User: How can a small helical binder cover a surface where exposed aromatic rings, which favor burial, sit beside charged and polar groups that need partners once water is displaced? The target is a bacterial GIY-YIG domain-containing protein.

Target sequence: MKDYYVYILLCNDGSYYTGMTSNMDARLWQHNNAYFPECYTASRLPLKLVYQTTFSDKYQAFDFEHRIKGWSRKKKQALISVDWNALSKVNN

Starting minibinder: NKLKEAIVKLLLKILKAIFKELKKAYKERAKEIRKKYKGDPKEIERELYYAKGEMQEAFDKATAVVLALMRALQ

The predicted pose of the binder on its target:
Amino acid sequence: MKDYYVYILLCNDGSYYTGMTSNMDARLWQHNNAYFPECYTASRLPLKLVYQTTFSDKYQAFDFEHRIKGWSRKKKQALISVDWNALSKVNN
Amino acid sequence: NKLKEAIVKLLLKILKAIFKELKKAYKERAKEIRKKYKGDPKEIERELYYAKGEMQEAFDKATAVVLALMRALQ
Repeated sequence: MKDYYVYILLCNDGSYYTGMTSNMDARLWQHNNAYFPECYTASRLPLKLVYQTTFSDKYQAFDFEHRIKGWSRKKKQALISVDWNALSKVNN
Repeated sequence: NKLKEAIVKLLLKILKAIFKELKKAYKERAKEIRKKYKGDPKEIERELYYAKGEMQEAFDKATAVVLALMRALQ
């Protein structure tokens, strides 16, 4: 069973980048190296991984990435915060 | 040493060449998609999005191989 990850990076300028990959190590290496930059992220280093979720179906991952890529900054922040708030509520 | 440095530079040059060829293959695939689904812009957009994702996945695999080879040179 192969896993597919949809992720969000926080860029140095405070913007968000959304992507999908089955190999996070390779993809993060590409983002962090000027040799093979994502055009958007190459000028906005350093990057911080702030959200990641997993799918077993490649096309479900593609569709989710496409949907959230079009979300506003506020919607992306809410997505990131929901995971954090869920962890915080466990401690109540 | 200089031999390890030369090999690493060659591997990165090969990876760059692979990326260039993958982009070219995607552009040709995109032309085919636009022909096949002419008159259906929603299907064209969906198929182009999937084709771009497949190109990026292929590049991730090539990257992983290069990283493994560079590690083996240590």

Expert: It has to match both chemistries in the right places. Every structure and binding outcome here is computed, not measured. The binder's first helix lies against target W29, Y35 and F36, while its second runs from around target F62 past K58 and Q30 to W29. Swaps always name binder residues, and the partners they touch belong to the target. Each mutant is built on, and compared with, the best so far: the working design.

User: Take K13I/L15I/Y50F/D60E. K13 grazes target Y35, L15 rests on W29 and F36, Y50 hydrogen-bonds to D63, and D60 engages T21, Q30 and R27. Upgrade or downgrade?

Expert: A large predicted downgrade. I13 and I15 have no lasting partners, and F50 still packs but cannot bond to target D63. E60 keeps the T21 bond while losing the Q30 bond and R27 salt bridge, perhaps because the longer acid fits poorly.

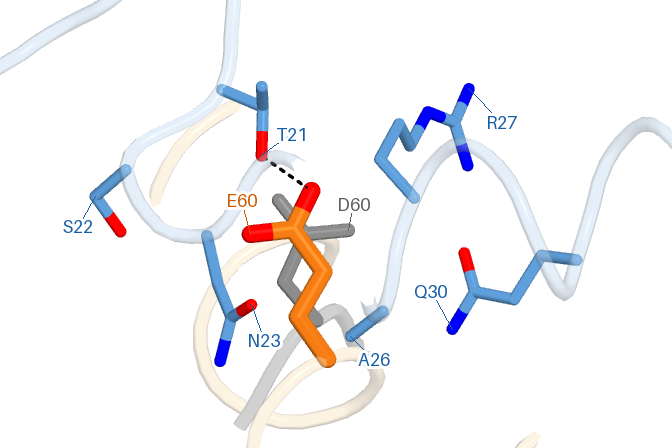
D60E near target T21, R27 and Q30, with the old side chain gray, the new one orange and target residues blue. Each close-up shows one of several predicted models, with close polar atoms joined by dashes; the text goes by what most predictions agree on, which may be fewer bonds.

User: Y49 lies against target F62 and H66, bonding to E65 and the H66 backbone. Y50 covers Y59 and F62, and K61 sits near K2. Would Y49L/Y50N/K61G make binding worse or better?

Expert: Worse, by prediction. L49 retains only target F62, N50 bonds to K58 instead, and G61 has no partner. Losing the tyrosines' packing and hydrogen bonds probably outweighs any relief from separating the lysines.

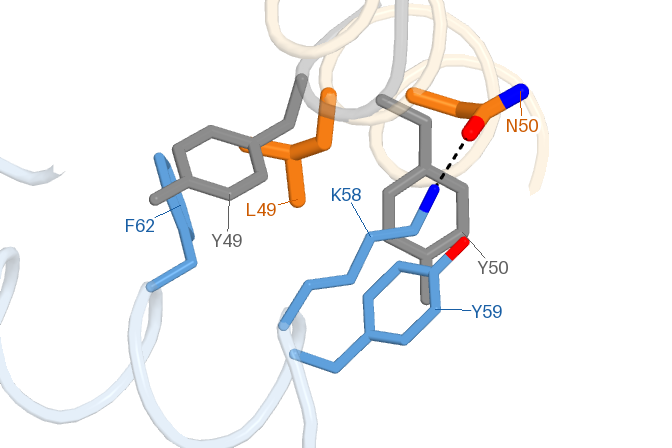
Y49L and Y50N near target K58, Y59 and F62, with the old binder laid onto the new pose.

User: K31 has no steady partner, E54 pairs with target K58, and K61 faces K2. With K31A/E54D/K61E, would this become a poorer binder?

Expert: No, a better one in the model, and it becomes the working design. A31 stays off the interface, D54 keeps the K58 salt bridge, and E61 forms one with target K2. Turning repulsion into attraction is the likeliest explanation, though that swap isn't tested alone.

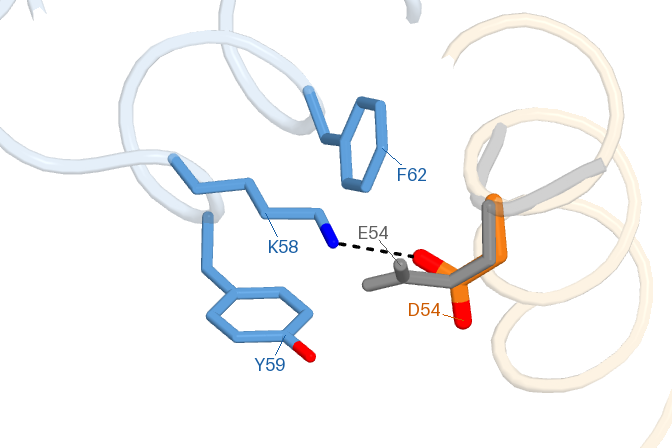
E54D beside target K58, Y59 and F62.

User: What's the likely effect of L15F/F19L/Y49F/T63N? L15 touches target W29 and F36, F19 covers F36 and P37, and Y49 bonds to E65 and H66. T63 nestles among A26, W29 and Q30, bonding to Q30.

Expert: Likely a large loss in binding. The prediction finds no convincing placement, so new contacts can't be read. Removing Y49's hydroxyl or T63's compact, branched shape could each contribute.

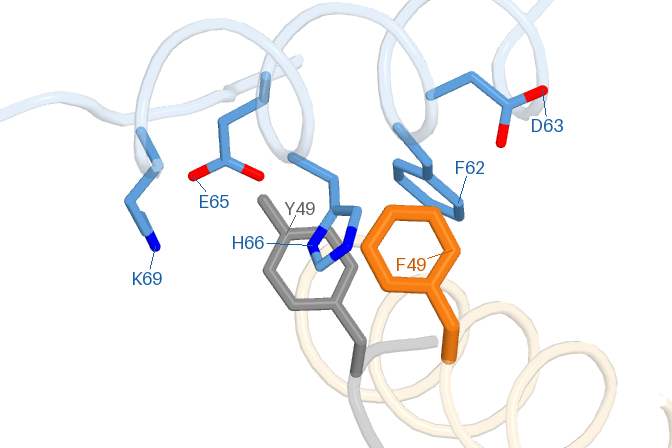
Y49F with target F62, E65 and H66.

User: F19 covers target F36 and P37, Y49 sits on F62 and H66, E57 pairs with K2 and K58, and L67 touches W29. Does F19L/Y49E/E57L/L67Y bind more tightly than the working design?

Expert: No, less tightly, according to the model. L19 keeps only target P37, E49 disengages, and Y67 still meets W29. L57 lies against M20, T21, S22 and K58 but cannot form salt bridges. Its packing apparently fails to repay the lost ring contacts and charge pairing.

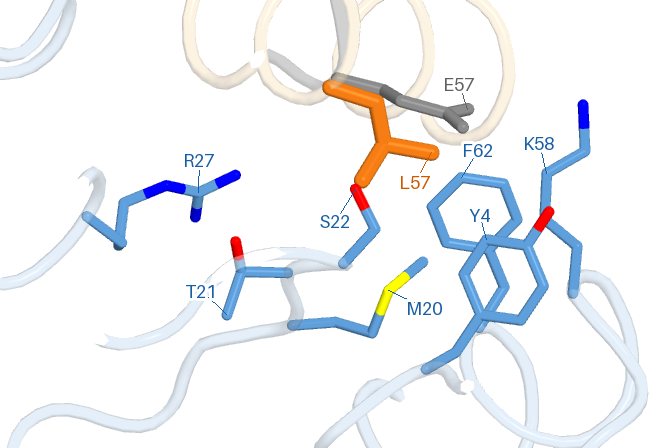
E57L among target M20, T21, S22 and K58.

User: What does F19V/G53S/A64R/L67I do to affinity? F19 covers target F36 and P37, G53 skims F62, A64 skims N23 and A26, and L67 meets W29.

Expert: It lowers predicted affinity. V19 seems too short to reach the target, S53 and R64 make only glancing contact, and I67 stays on W29. The binder's Y50 bond to D63 and E61 bridge to K2 also disappear, with little in return.

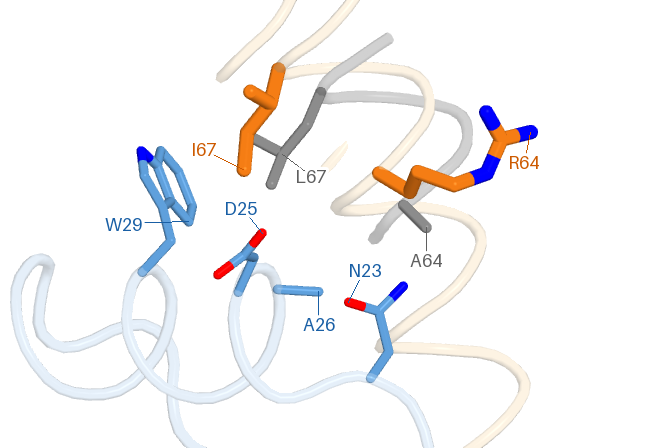
L67I and A64R near target N23, A26 and W29.

User: Consider F19H/M70W/R71T. F19 leans on target F36 and P37, M70 has no regular partner, and R71 brushes D25. Upgrade or downgrade?

Expert: A predicted downgrade. H19 only grazes target F36, while W70 and T71 find no partners. Histidine's smaller, more polar ring may cover this hydrophobic patch less well.

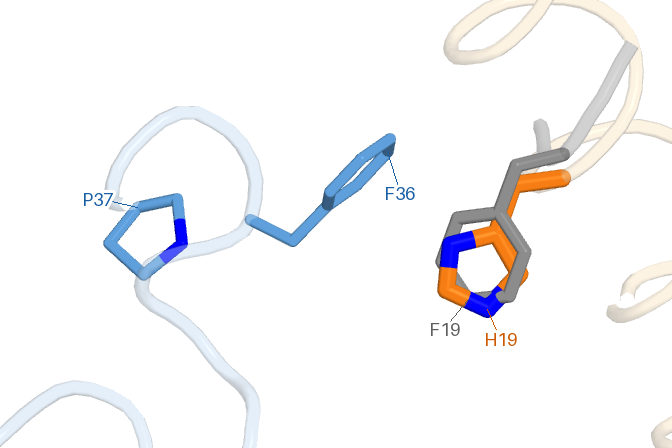
F19H beside target F36 and P37.

User: L12 contacts target W29 and Y35, L15 contacts W29 and F36, and L67 contacts W29. Would L12A/L15R/L67W make binding worse or better?

Expert: Worse, the model says, and the binder shifts. W67 spreads across target W29, Q30, Y35 and F36, but A12 loses contact, R15 hardly engages, and binder D60 loses its Q30 bond. One large ring apparently cannot make up for the leucines and the original seating.

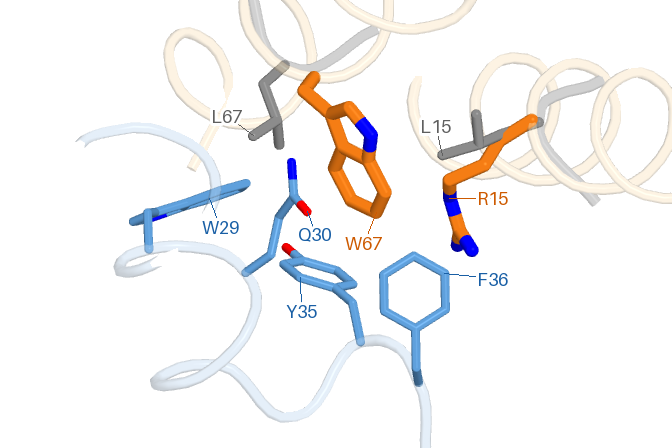
L67W and L15R near target W29, Y35 and F36, with the old binder laid onto the new pose.

User: F19 touches target F36 and P37, Y49 bonds to E65 and H66, Y50 bonds to D63, and A64 skims N23. With F19I/Y49F/Y50N/A64E, would this be a poorer binder?

Expert: Yes, a poorer one is predicted, again repositioned. I19 keeps only target P37, F49 moves onto M20, K58, Y59 and F62, N50 bonds to Y59, and E64 bonds to N23. The salt bridges from binder D54 and E61 break. The tyrosine hydroxyls may help hold the helix in register.

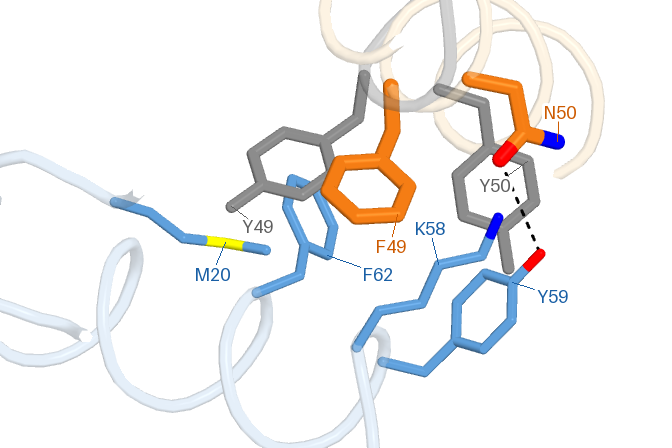
Y49F and Y50N near target K58, Y59 and F62, with the old binder laid onto the new pose.

User: What's the likely effect of L15F/Y49G/E57S? L15 rests on target W29 and F36, Y49 on F62 and H66, and E57 pairs with K2 and K58.

Expert: Likely a loss in binding. F15 meets target W29 and Y35, but binder L12 loses both, as if crowded out. G49 has no side chain to offer, and S57 merely brushes K2 and S22.

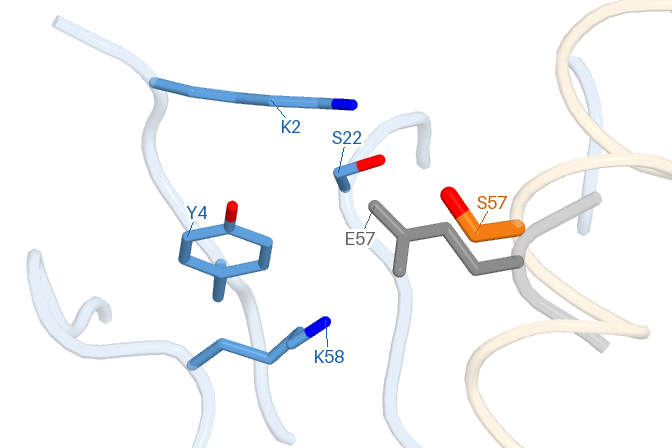
E57S near target K2, S22 and K58.

User: Y49 covers target F62 and H66, G53 skims F62, D54 pairs with K58, and F59 lies on Q30, F36 and P37. Does Y49V/G53E/D54E/F59H bind more tightly?

Expert: No, weaker binding is predicted. H59 bonds to target Q30 and touches Y35 and F36, and E53 meets M20 and F62. But V49 retains only F62, E54 loses the salt bridge, and binder Y50 loses its D63 bond. Those losses presumably dominate.

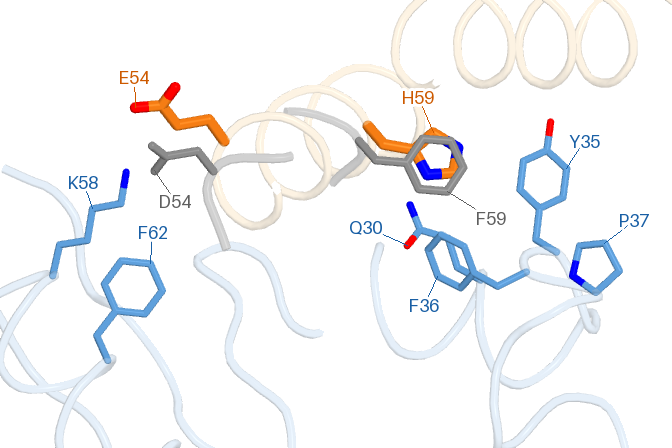
F59H and D54E with target Q30, Y35, F36 and K58.

User: What does L12I/D60Q/L67V do to affinity? L12 touches target W29 and Y35, L67 touches W29, and D60 bonds to T21 and Q30 beside R27.

Expert: It sharply lowers predicted affinity. I12 and V67 keep those partners, though binder L15 leaves W29. Q60 still lies against target R27 but makes neither hydrogen bond. As with D60E, this suggests that the pocket suits a short carboxylate.

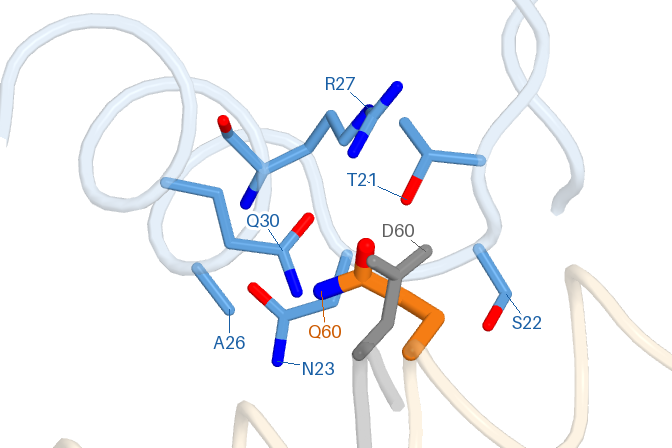
D60Q near target T21, R27 and Q30.

User: Consider E5K/K16D/F19Y/L69Y. F19 covers target F36 and P37, and the others have no steady partners. Upgrade or downgrade?

Expert: A predicted upgrade, carried forward as the working design. Y19 keeps a ring on target F36, and D16's backbone bonds to Y35, while K5 and Y69 stay clear. Binder L15 and F59 gain Y35 contact, though L12 loses it and L15 leaves W29. A better seating around Y35 is plausible, but the contacts don't single out a swap.

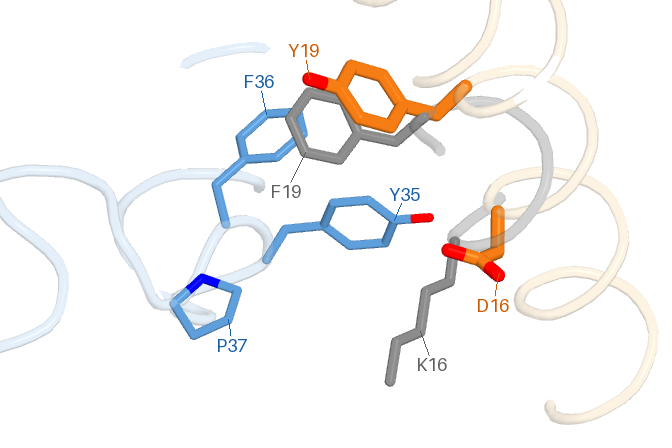
F19Y and K16D beside target Y35, F36 and P37.

User: D16's backbone bonds to target Y35, Y49 to E65 and H66, D60 to T21 and Q30, and T63 to Q30. Would D16V/Y49N/D60N/T63F make binding worse or better?

Expert: Much worse, by prediction, with no reliable bound arrangement. N60 gives up the charge beside target R27, F63 may be too bulky, and N49 lacks the ring, but their effects can't be separated.

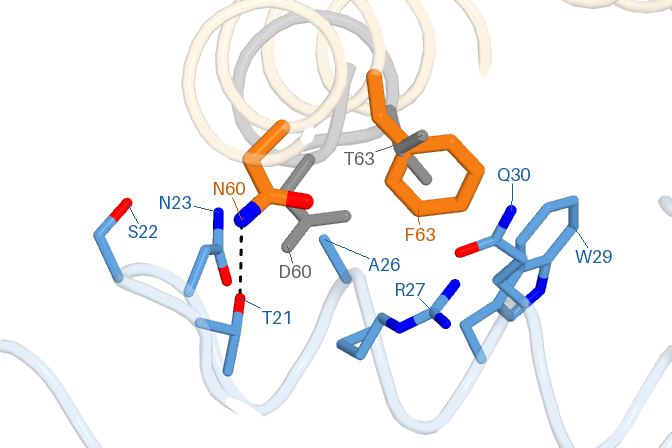
D60N and T63F with target T21, R27, W29 and Q30.

User: V8 and A25 are off the interface, D54 pairs with target K58, and M70 brushes W29. With V8I/A25Q/D54E/M70I, would this be a poorer binder?

Expert: No, it's predicted to be about as good, so the working design stays. E54 keeps the salt bridge and adds contact with target Y59 and F62, while binder L67 loses A26. The other new side chains have no steady partners. Either acid seems workable at 54, depending on its neighbors.

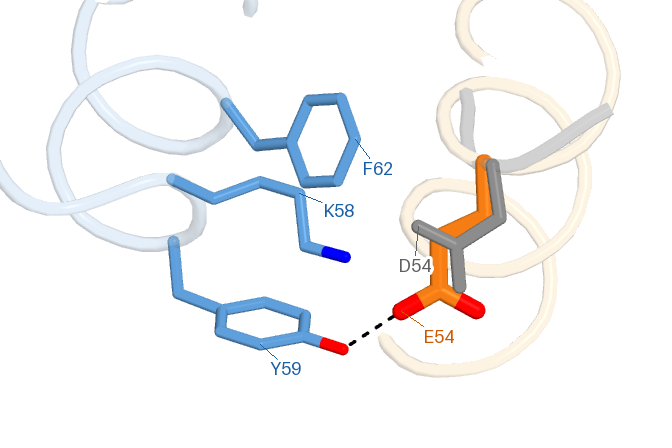
D54E beside target K58, Y59 and F62.

User: What's the likely effect of D16I/Y49M/E57Q/E61R? D16 bonds to target Y35, Y49 covers F62 and H66, E57 now bonds to S22 beside M20 and T21, and E61 pairs with K2.

Expert: Likely a large loss in binding, with a shifted pose. I16 touches target Y35 without the bond, M49 keeps only H66, Q57 makes only faint contacts, and binder Y19 leaves F36. R61 puts positive charge beside target K2 again, probably restoring the repulsion.

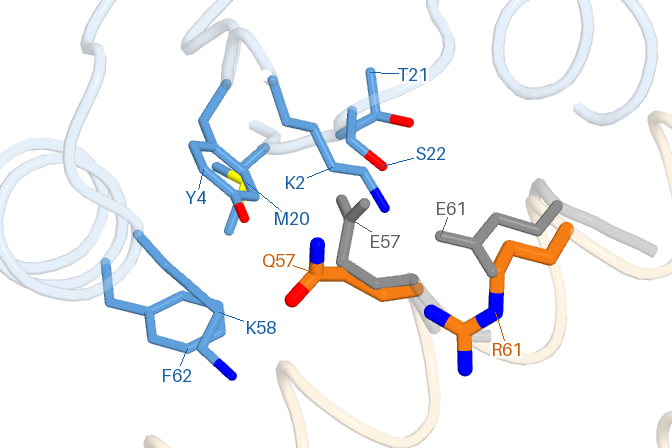
E57Q and E61R near target K2, S22 and K58.

User: L15 rests on target Y35, E45 grazes H66, E57 bonds to S22, and L67 covers A26 and W29. Does L15E/E45Q/E57Q/L67Q bind more tightly?

Expert: No, far less tightly in the prediction, which yields no trustworthy complex. Placing polar groups against the target's aromatic patch while removing E57's charge is a plausible cause.

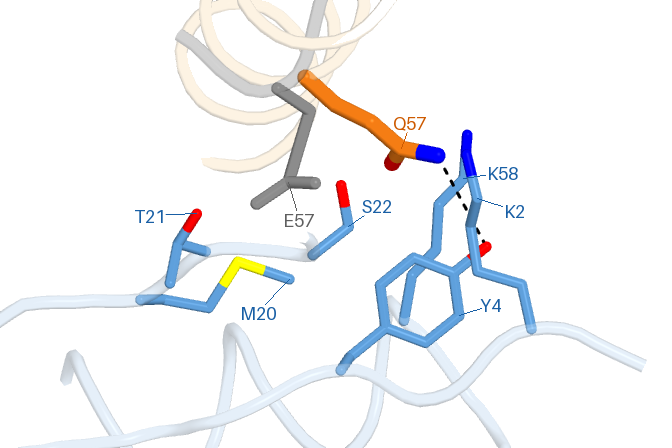
E57Q with target M20, T21, S22 and K58.

User: Which design comes out best, and what does this target want?

Expert: The best combines K31A/E54D/K61E with E5K/K16D/F19Y/L69Y. It has a confidently modelled interface and is predicted to bind better than the start.

Final sequence: NKLKKAIVKLLLKILDAIYKELKKAYKERAAEIRKKYKGDPKEIERELYYAKGDMQEAFDEATAVVLAYMRALQ

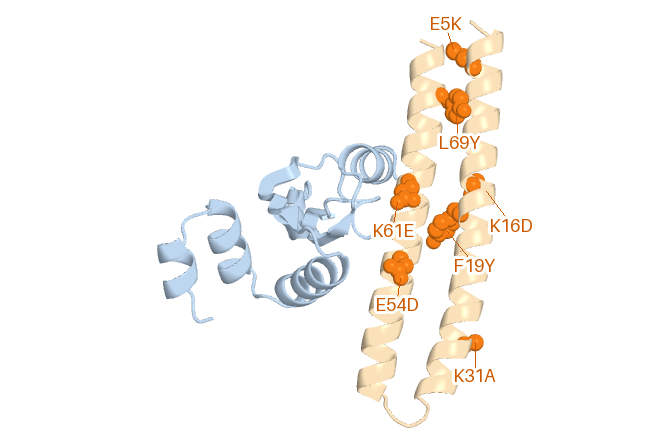
The final complex, with the target pale blue, the binder pale orange and side chains that differ from the start as orange spheres.

Since swaps come in groups, each position's preference is an inference. The predictions favor binder tyrosines at 49 and 50, packing around target F62 and bonding to E65, the H66 backbone and D63. In the middle, they favor a short aspartate at 60 for target T21, R27 and Q30, and a compact threonine at 63 for A26, W29 and Q30. Acids at binder 54, 57 and 61 suit target K58, S22 and K2, respectively.

For target W29, Y35 and F36, the predictions favor binder leucines at 12, 15 and 67, with phenylalanine or tyrosine at 19 and phenylalanine at 59. They disfavor positive charge at binder 61, lengthening or neutralizing D60, enlarging T63, stripping either tyrosine's ring or hydroxyl, and putting charged side chains at 15 against the target's aromatic patch.